A binder for the ribonuclease VapC faces a mixed chemical problem. The site is a largely helical surface where arginines and lysines, which invite acidic partners, lie near methionine, valine, alanine and glycine, which invite close nonpolar packing. Our starting design, a 69-residue minibinder, presents two helices to this surface. Nothing here has been measured: every structure and every outcome comes from computational prediction.

Target sequence: MLKYMLDTCICIYTLKNRPQRVRKTFQFYHNQLCISTVTLMELIKGAEKSGNPKANMMVLEGFVARLAVLDFDSKAAVHAGQIIAELERSGLRIGAYDNQIAGHARSQGLIIVTNNVREFERVAGLRVENWVN

Starting binder sequence: DDLDELTDEELEEAFELFDDIFFEIIDYLYDLQDGGEDLTEEQLEFASEVIAAYREFRRRFERAAERRR

Predicted starting complex, target first:
């Protein structure tokens, strides 16, 4: 049963640093991890813009093979729109894709895993963990 | 499916072994790229085959684990 959605920032961190503890953490939680297709889109953009797109796409495929990929659907869109409105009423903003990832995780009752806790902790009704520390 | 014949402990041990092997192969290819050399088409095809095998193993593992609930 899925429990955790990784945000784009922790995915990028993991791809760049390849720490051994992340390998063991992914192995420990092997059936509980996912990303939104919003995160997939951002990671693909990074690979395609890189100096070696073919190799970086291969690395990305290997990374994603350990995760479920959840389509950003209408339920996610409802929550993302609500989050944007909630934050704006409070005079706050987070990144445009972070709104969507937060909405996706909240719509599925998933915990966001990120190394950028500050962005997501502003979102009401969302649980956040940092696995880098 | 042969995974259905394993005990719960054997199934988890098989997953860990396969997962460790996958990581070692992918890390090796990544280290070649970091060394400043472009991967050959043969190496990219090998990586693609390894990833496909891992995805198939994950599907089989998840089905076998699901049947035990």
């Amino acid at each position: 049963m899925l429990k955790y959605m990784l945000d784009t920032c922790i995915c990028i961190y993991t791809l760049k640093n390849r720490p051994q503890r992340v390998r063991k953490t992914f192995q420990f939680y092997h059936n509980q991890l996912c990303i939104s297709t919003v995160t997939l889109m951002e990671l693909i953009k990074g690979a395609e813009k890189s100096g070696n797109p073919k190799a970086n796409m291969m690395v990305l495929e290997g990374f994603v093979a350990r995760l479920a990929v959840l389509d950003f659907d209408s339920k996610a869109a409802v929550h993302a729109g609500q989050i944007i409105a909630e934050l704006e009423r409070s005079g706050l903003r987070i990144g445009a894709y972070d709104n969507q990832i937060a909405g996706h995780a909240r719509s599925q009752g998933l915990i966001i895993v990120t190394n950028n806790v500050r962005e997501f902790e502003r979102v009401a009704g969302l649980r956040v963990e940092n696995w880098v520390n | 499916d042969d995974l259905d014949e394993l005990t719960d402990e054997e199934l988890e041990e098989a997953f860990e072994l396969f997962d460790d092997i996958f990581f070692e192969i992918i890390d090796y290819l990544y280290d070649l790229q970091d060394g400043g050399e472009d991967l050959t088409e043969e190496q990219l095809e090998f990586a693609s085959e390894v990833i496909a095998a891992y995805r198939e193993f994950r599907r089989r593992f998840e089905r076998a684990a699901e049947r035990r609930r």

All edits are in the binder. Each mutant is built from, and compared with, the best design so far, which we call the parent.

Q: Where is the p.Glu41Pro/p.Glu62Leu mutant predicted to stand relative to the parent in binding the target?

A: About level with it, so the parent stays. Both positions lie in the binder's second helix. Glu41 forms a salt bridge with target Lys54, whereas proline has no lasting contact. Position 62 only grazes target Asn31, whether it holds glutamate or leucine. The salt bridge appears dispensable in this pair, perhaps because water competes well for exposed charges.

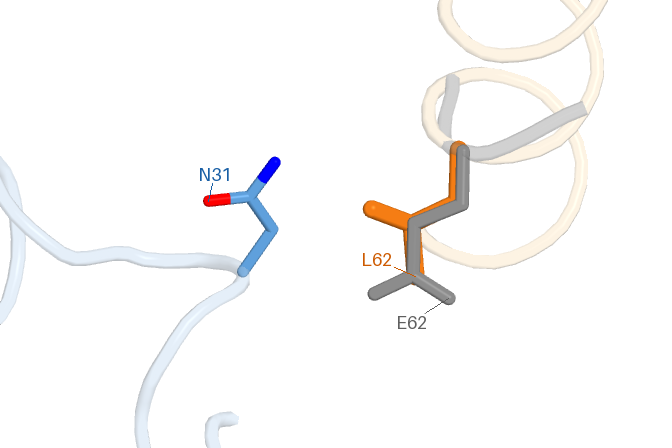
The p.Glu62Leu edit beside target Asn31, with the old side chain in gray, the new one in orange and target residues in blue. Only one of the repeated predictions is pictured each time, with dashes for its possible hydrogen bonds; only those that persist from model to model count as bonds in the text.

Q: Is p.Asp34Tyr expected to strengthen or weaken the complex?

A: Neither, to any clear degree, and it is not kept. Asp34, in the first helix, pairs with target Arg18, while tyrosine finds no steady partner. Hydrogen bonds from binder Gln33 to target Asn56 and from binder Arg58 to the backbone of target Arg66 also disappear. Binder Asp27 and Asp31 pair with Arg18 too, which may make Asp34 redundant.

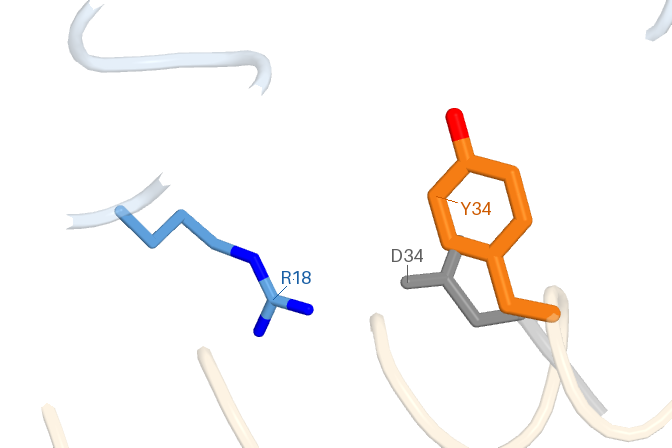
The p.Asp34Tyr edit with target Arg18.

Q: If p.Asp20Trp/p.Glu24Tyr went into the binder, would the modelled complex be more or less stable?

A: Less stable, so the parent stands. In the first helix, Asp20 makes a salt bridge with target Lys24 and a hydrogen bond to target Gln27, while Glu24 just brushes target Arg23. The mutant cannot be placed reliably, so its contacts are unknown. Replacing two acids with bulky aromatics plausibly suits this basic patch poorly, although we cannot divide the blame between them.

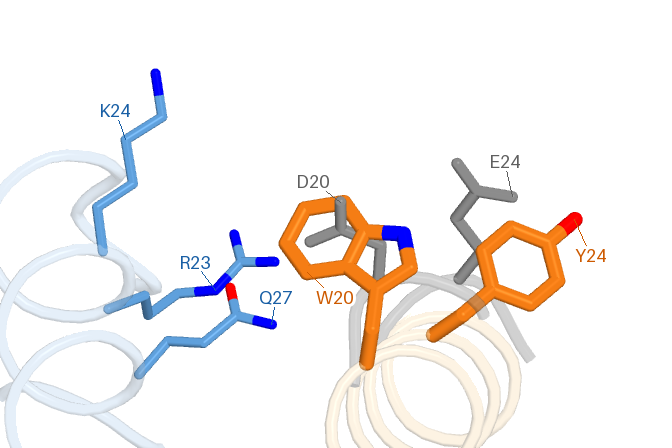
The p.Asp20Trp/p.Glu24Tyr edits with target Arg23, Lys24 and Gln27.

Q: What consequence does p.Glu12His/p.Arg55Ser have for predicted binding?

A: It becomes much weaker, and the pair is dropped. Glu12, in the first helix, has only a glancing contact with target His30. Arg55, in the second, rests against target Ala65. No dependable binding arrangement emerges for the mutant. Serine may be too short to replace arginine's packing, but these modest contacts do not explain so large a loss, and either edit could be responsible.

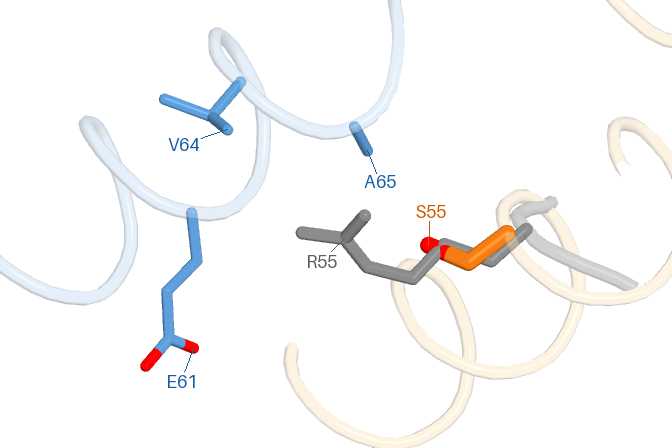
The p.Arg55Ser edit with target Glu61, Val64 and Ala65.

Q: Could you tell me whether p.Phe61Thr improves the predicted affinity?

A: No, predicted affinity drops, and we keep the parent. Phe61, late in the second helix, lies against target His30. With threonine there, the binder's position becomes uncertain. A small, branched side chain probably cannot cover the histidine as a phenyl ring does, and threonine also favors helices less.

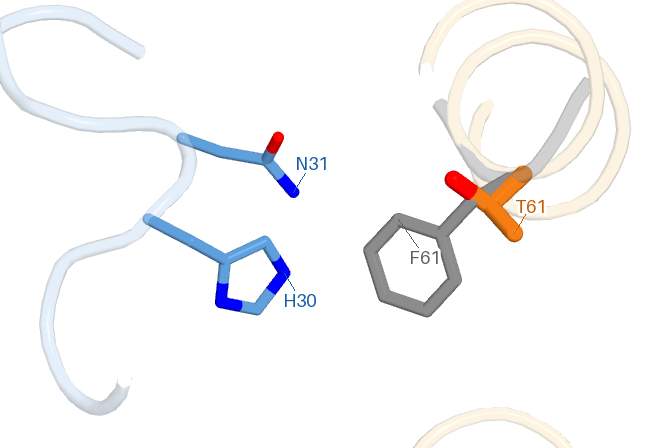
The p.Phe61Thr edit with target His30 and Asn31.

Q: Does p.Phe61Asn compromise predicted binding relative to the parent?

A: Yes, severely, so it too is discarded. The same ring is taken away from target His30, and again the model settles on no trustworthy complex. Asparagine, like threonine, is smaller, more polar and a poor helix former. Together, these single edits suggest that binder position 61 needs a large nonpolar side chain.

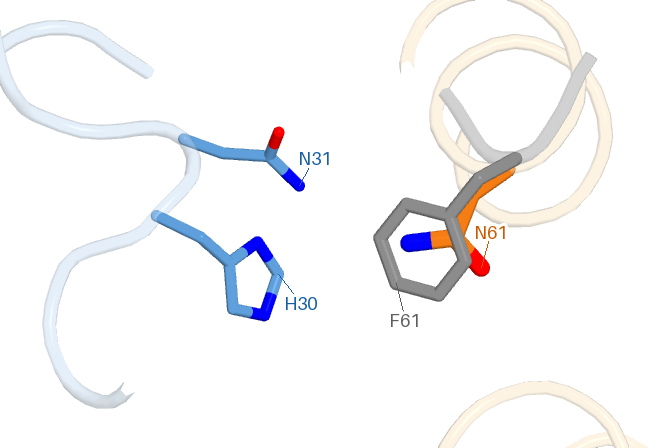
The p.Phe61Asn edit with target His30 and Asn31, shown with the mutant laid onto the parent's pose.

Q: Where does p.Tyr30Glu/p.Arg58His stand against the parent in computed binding?

A: Far behind, so the parent is unchanged. Tyr30, in the first helix, packs against target Arg18 and Val59. Arg58, in the second, hydrogen-bonds to the backbone of target His30 and Arg66 and leans on Arg66 as well. The mutant's placement is too doubtful to give contacts. Glutamate would put a charge beside valine, and histidine lacks arginine's reach, so either edit could do harm.

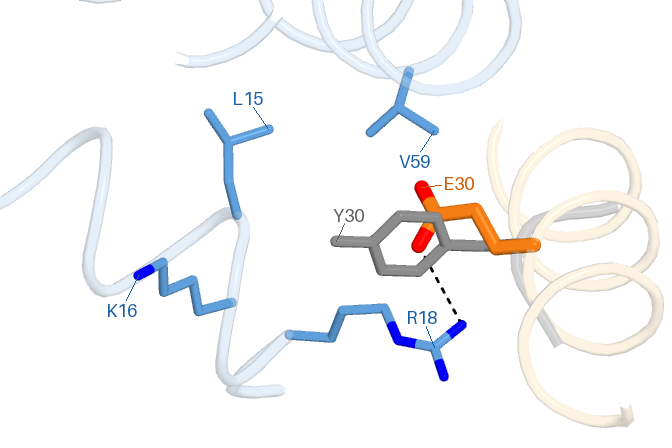
The p.Tyr30Glu edit with target Leu15, Lys16, Arg18 and Val59.

Q: Does p.Asp38Gln strengthen or weaken the modelled complex?

A: It does neither appreciably, and is left behind. Asp38 sits in the loop between the binder's helices, at the fringe of target Asn52. Glutamine holds no persistent contact, and binder Arg58 loses its hydrogen bond to the backbone of target Arg66. The loop's charge here seems to matter little.

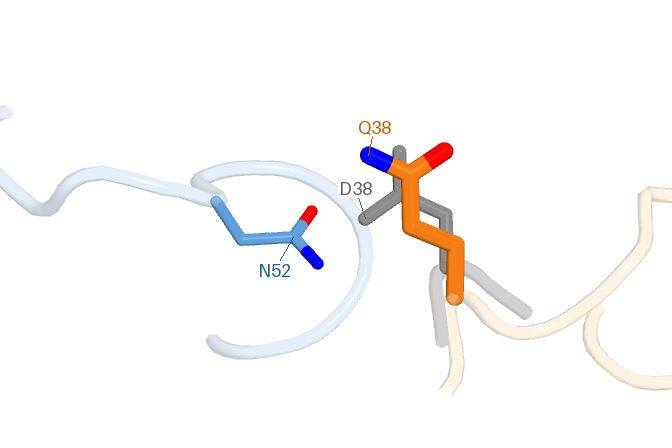
The p.Asp38Gln edit with target Asn52.

Q: With p.Ala47Trp in the binder, would the predicted complex be more or less stable?

A: Less stable, so alanine stays. Ala47, in the second helix, fits against target Met58. Tryptophan touches both Met58 and target Val59, but touching more need not mean fitting better: its large ring may crowd a close approach. Binder Arg58 again loses its bond to the target Arg66 backbone, though that also happens in neutral mutants and is unlikely to be the whole explanation.

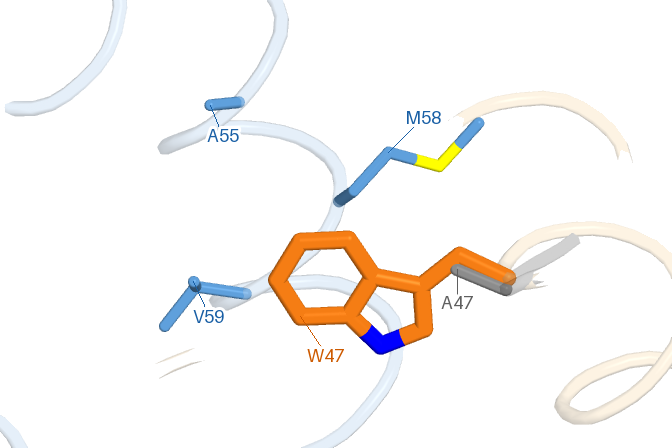
The p.Ala47Trp edit with target Ala55, Met58 and Val59.

Q: What does p.Gln33Glu do to predicted binding?

A: Essentially nothing, and the parent remains. Gln33, in the first helix, packs against target Ala55 and hydrogen-bonds to target Asn56. Glutamate keeps the Ala55 contact but turns to target Asn52 for a hydrogen bond and further packing. Binder Arg58 once more lets go of the target Arg66 backbone. Trading one asparagine partner for another looks like an even exchange.

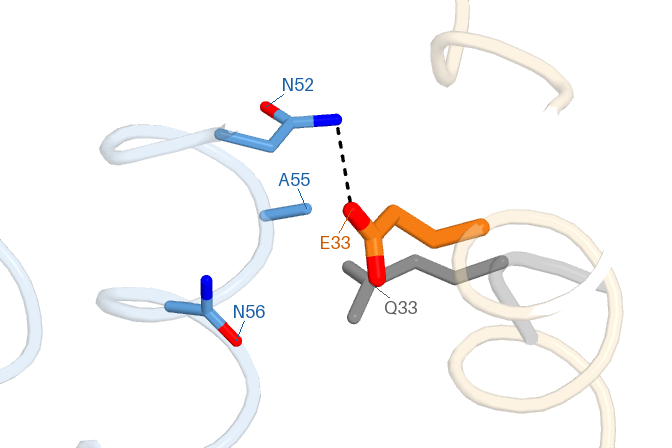
The p.Gln33Glu edit with target Asn52, Ala55 and Asn56.

Q: Can you tell me whether p.Leu44Tyr/p.Ser48Tyr improves the computed affinity?

A: Yes, computed affinity improves greatly, and this mutant becomes the parent. The two positions lie a turn apart in the second helix. Leu44 packs only against target Lys54, whereas Tyr44 spreads across target Lys54, Ala55 and Met58 and hydrogen-bonds to the Ala55 backbone. Ser48 has no regular partner, while Tyr48 reaches target Met58 and Glu61.

Nearby, binder Leu29 now meets target Met58. Binder Tyr30 gives up packing on target Arg18 and gains a hydrogen bond to target Asn56, while binder Gln33 leaves Asn56 to rest against target Asn52. Enclosing the methionine with aromatic rings is a likely source of the gain, but neither tyrosine can be credited alone.

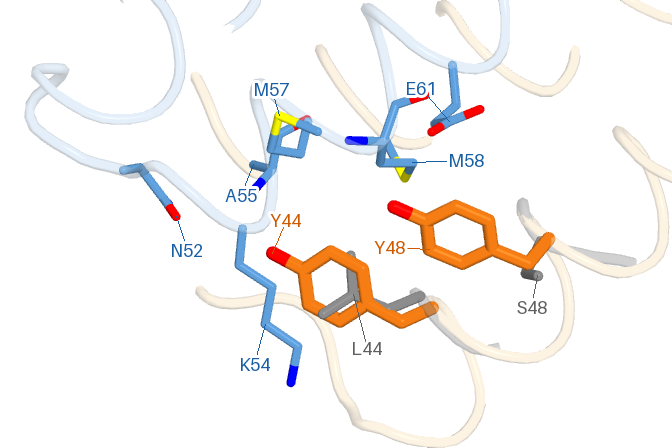
The p.Leu44Tyr/p.Ser48Tyr edits with target Asn52, Lys54, Ala55, Met57, Met58 and Glu61.

Q: Is p.Leu29His/p.Tyr48Phe expected to compromise binding relative to the parent?

A: Yes, the expected loss is large, and the pair is rejected. His29, in the first helix, still touches target Met58, and Phe48 still covers target Met58 and Glu61. Around them, binder Asp20 gains a salt bridge and a backbone hydrogen bond with target Arg23, while binder Asp27 loses its salt bridge to that residue. Binder Tyr30 shifts from target Asn56 back to Arg18, and binder Gln33 leaves target Asn52. The contacts do not clearly account for the drop. A polar histidine beside methionine, or the missing tyrosine hydroxyl, could contribute.

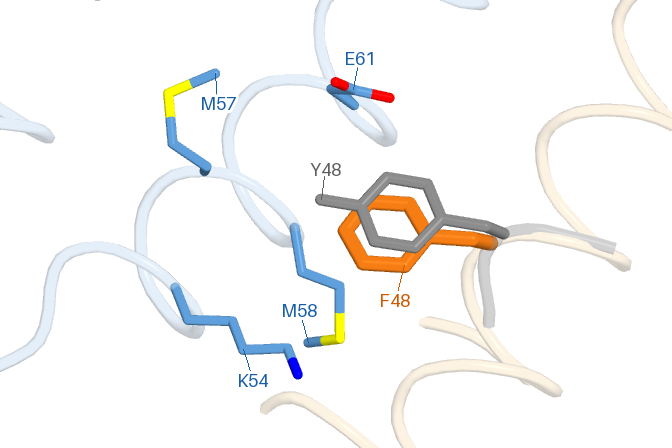
The p.Tyr48Phe edit with target Lys54, Met57, Met58 and Glu61.

Q: Where does p.Leu29Arg/p.Tyr30His rank against the parent in predicted binding?

A: Well behind, by a large margin, so the parent holds. Arg29 fails to keep leucine's contact with target Met58. His30 in the binder retains target Val59 and touches target Arg18, but lacks tyrosine's hydrogen bond to target Asn56. Binder Gln33 also parts from target Asn52. Together the edits probably leave the nonpolar patch less well covered.

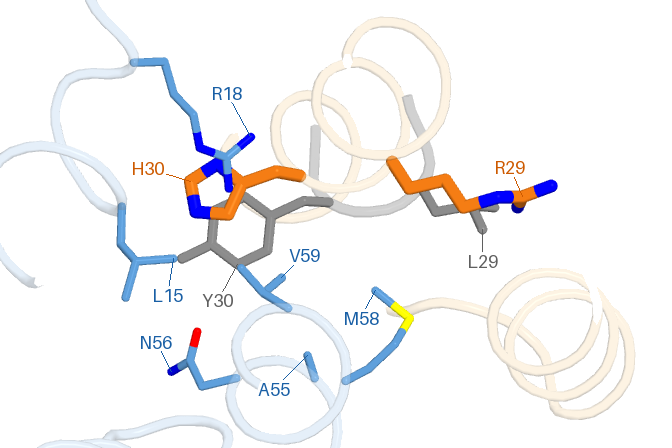
The p.Leu29Arg/p.Tyr30His edits with target Leu15, Arg18, Ala55, Asn56, Met58 and Val59.

Q: Does p.Leu29Tyr/p.Arg58Gln strengthen or weaken the predicted complex?

A: It weakens it, and is not carried forward. Tyr29 preserves the contact with target Met58. Gln58, however, only skims target Ala65 and Arg66, where arginine packs on Arg66 and bonds to the target His30 backbone. Binder Tyr30 again swaps target Asn56 for Arg18, binder Gln33 loses target Asn52, and binder Leu39 loses target Met58. Glutamine may be too short, or the ring at 29 may disturb its neighbors; this pair cannot tell us which.

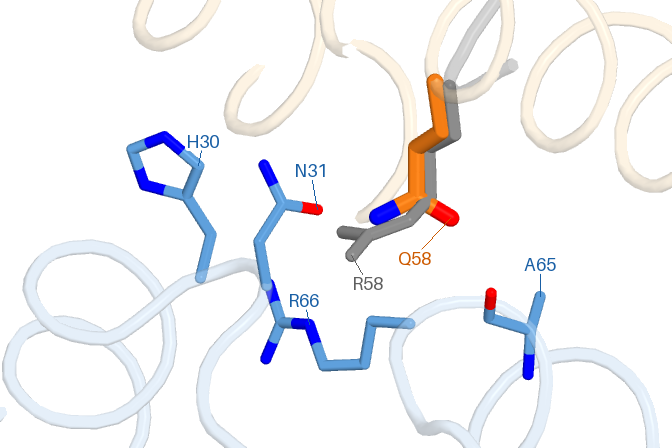
The p.Arg58Gln edit with target His30, Asn31, Ala65 and Arg66.

Q: If p.Phe23Leu went into the binder, would the computed complex be more or less stable?

A: Much more stable, making this mutant the new parent. Position 23, in the first helix, packs against target Arg23 and Arg66 with either side chain. The differences appear elsewhere: binder Glu12 hydrogen-bonds to target His30, binder Asp27 packs against target Arg18, and binder Tyr30 reaches target Met58, although binder Gln33 loses its packing on target Asn52. Leucine may fit the arginines' hydrocarbon stems better, letting the whole helix settle against the target.

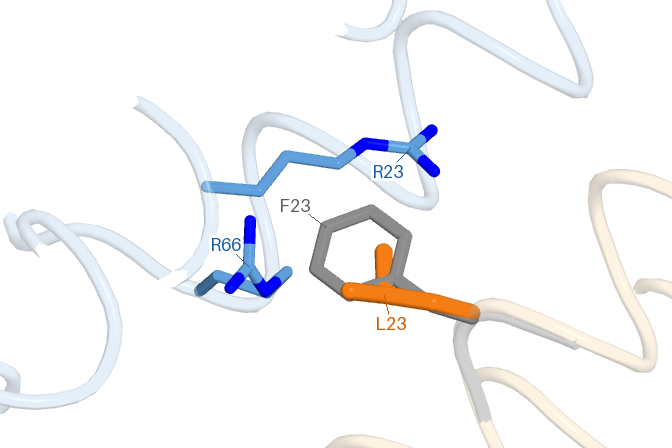
The p.Phe23Leu edit with target Arg23 and Arg66.

Q: What consequence does p.Phe15Tyr/p.Glu16Val have for modelled binding?

A: Hardly any, and the parent is retained. Early in the first helix, Tyr15 lies against target His30 just as phenylalanine does. Val16 keeps glutamate's packing on target Gln27, though a backbone hydrogen bond to that residue goes. Preserving the packing seems to be enough here.

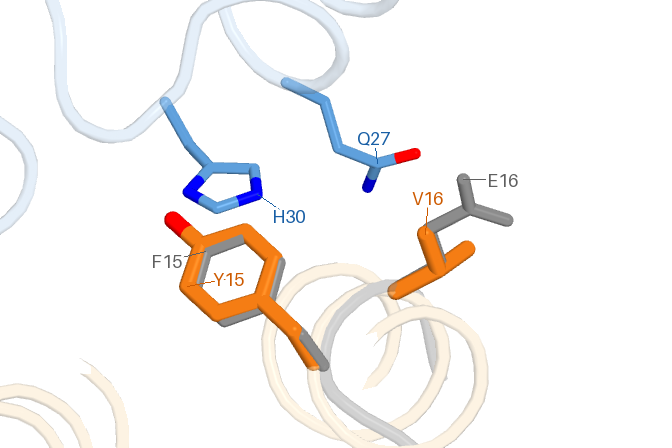
The p.Phe15Tyr/p.Glu16Val edits with target Gln27 and His30.

The best design overall carries p.Phe23Leu/p.Leu44Tyr/p.Ser48Tyr. It is predicted to bind far better than the starting design, and its interface is modelled with confidence.

Final binder sequence: DDLDELTDEELEEAFELFDDIFLEIIDYLYDLQDGGEDLTEEQYEFAYEVIAAYREFRRRFERAAERRR

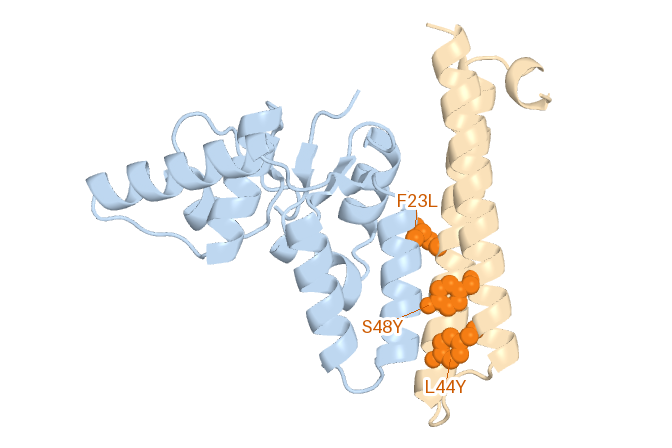
The whole final complex, with the target in pale blue, the binder in pale orange and side chains that differ from the start as orange spheres.

What, then, does VapC want from a binder? The predictions favor close coverage of target Met58 and its neighbors. Binder Tyr44 and Tyr48 supply rings and, in the final model, hydrogen bonds to the target backbone, while binder Tyr30 spans target Ala55, Asn56, Met58 and Val59. Binder position 47 does better with alanine than with tryptophan, and position 23, against target Arg23 and Arg66, does much better with leucine than with phenylalanine.

At the other end of the site, the predictions favor the large nonpolar Phe61 of the binder against target His30, and disfavor small polar replacements. They also support keeping binder Leu29, Tyr30, Arg55, Arg58 and the acidic Asp20, with the caution that each is changed only alongside another edit. Binder acids line the target's Arg18, Arg23 and Lys24, yet not every salt bridge counts: those of binder Asp34 and Glu41 can go at little predicted cost. Above all, avoid adding bulk merely to touch more of the target, since the predictions reward fit.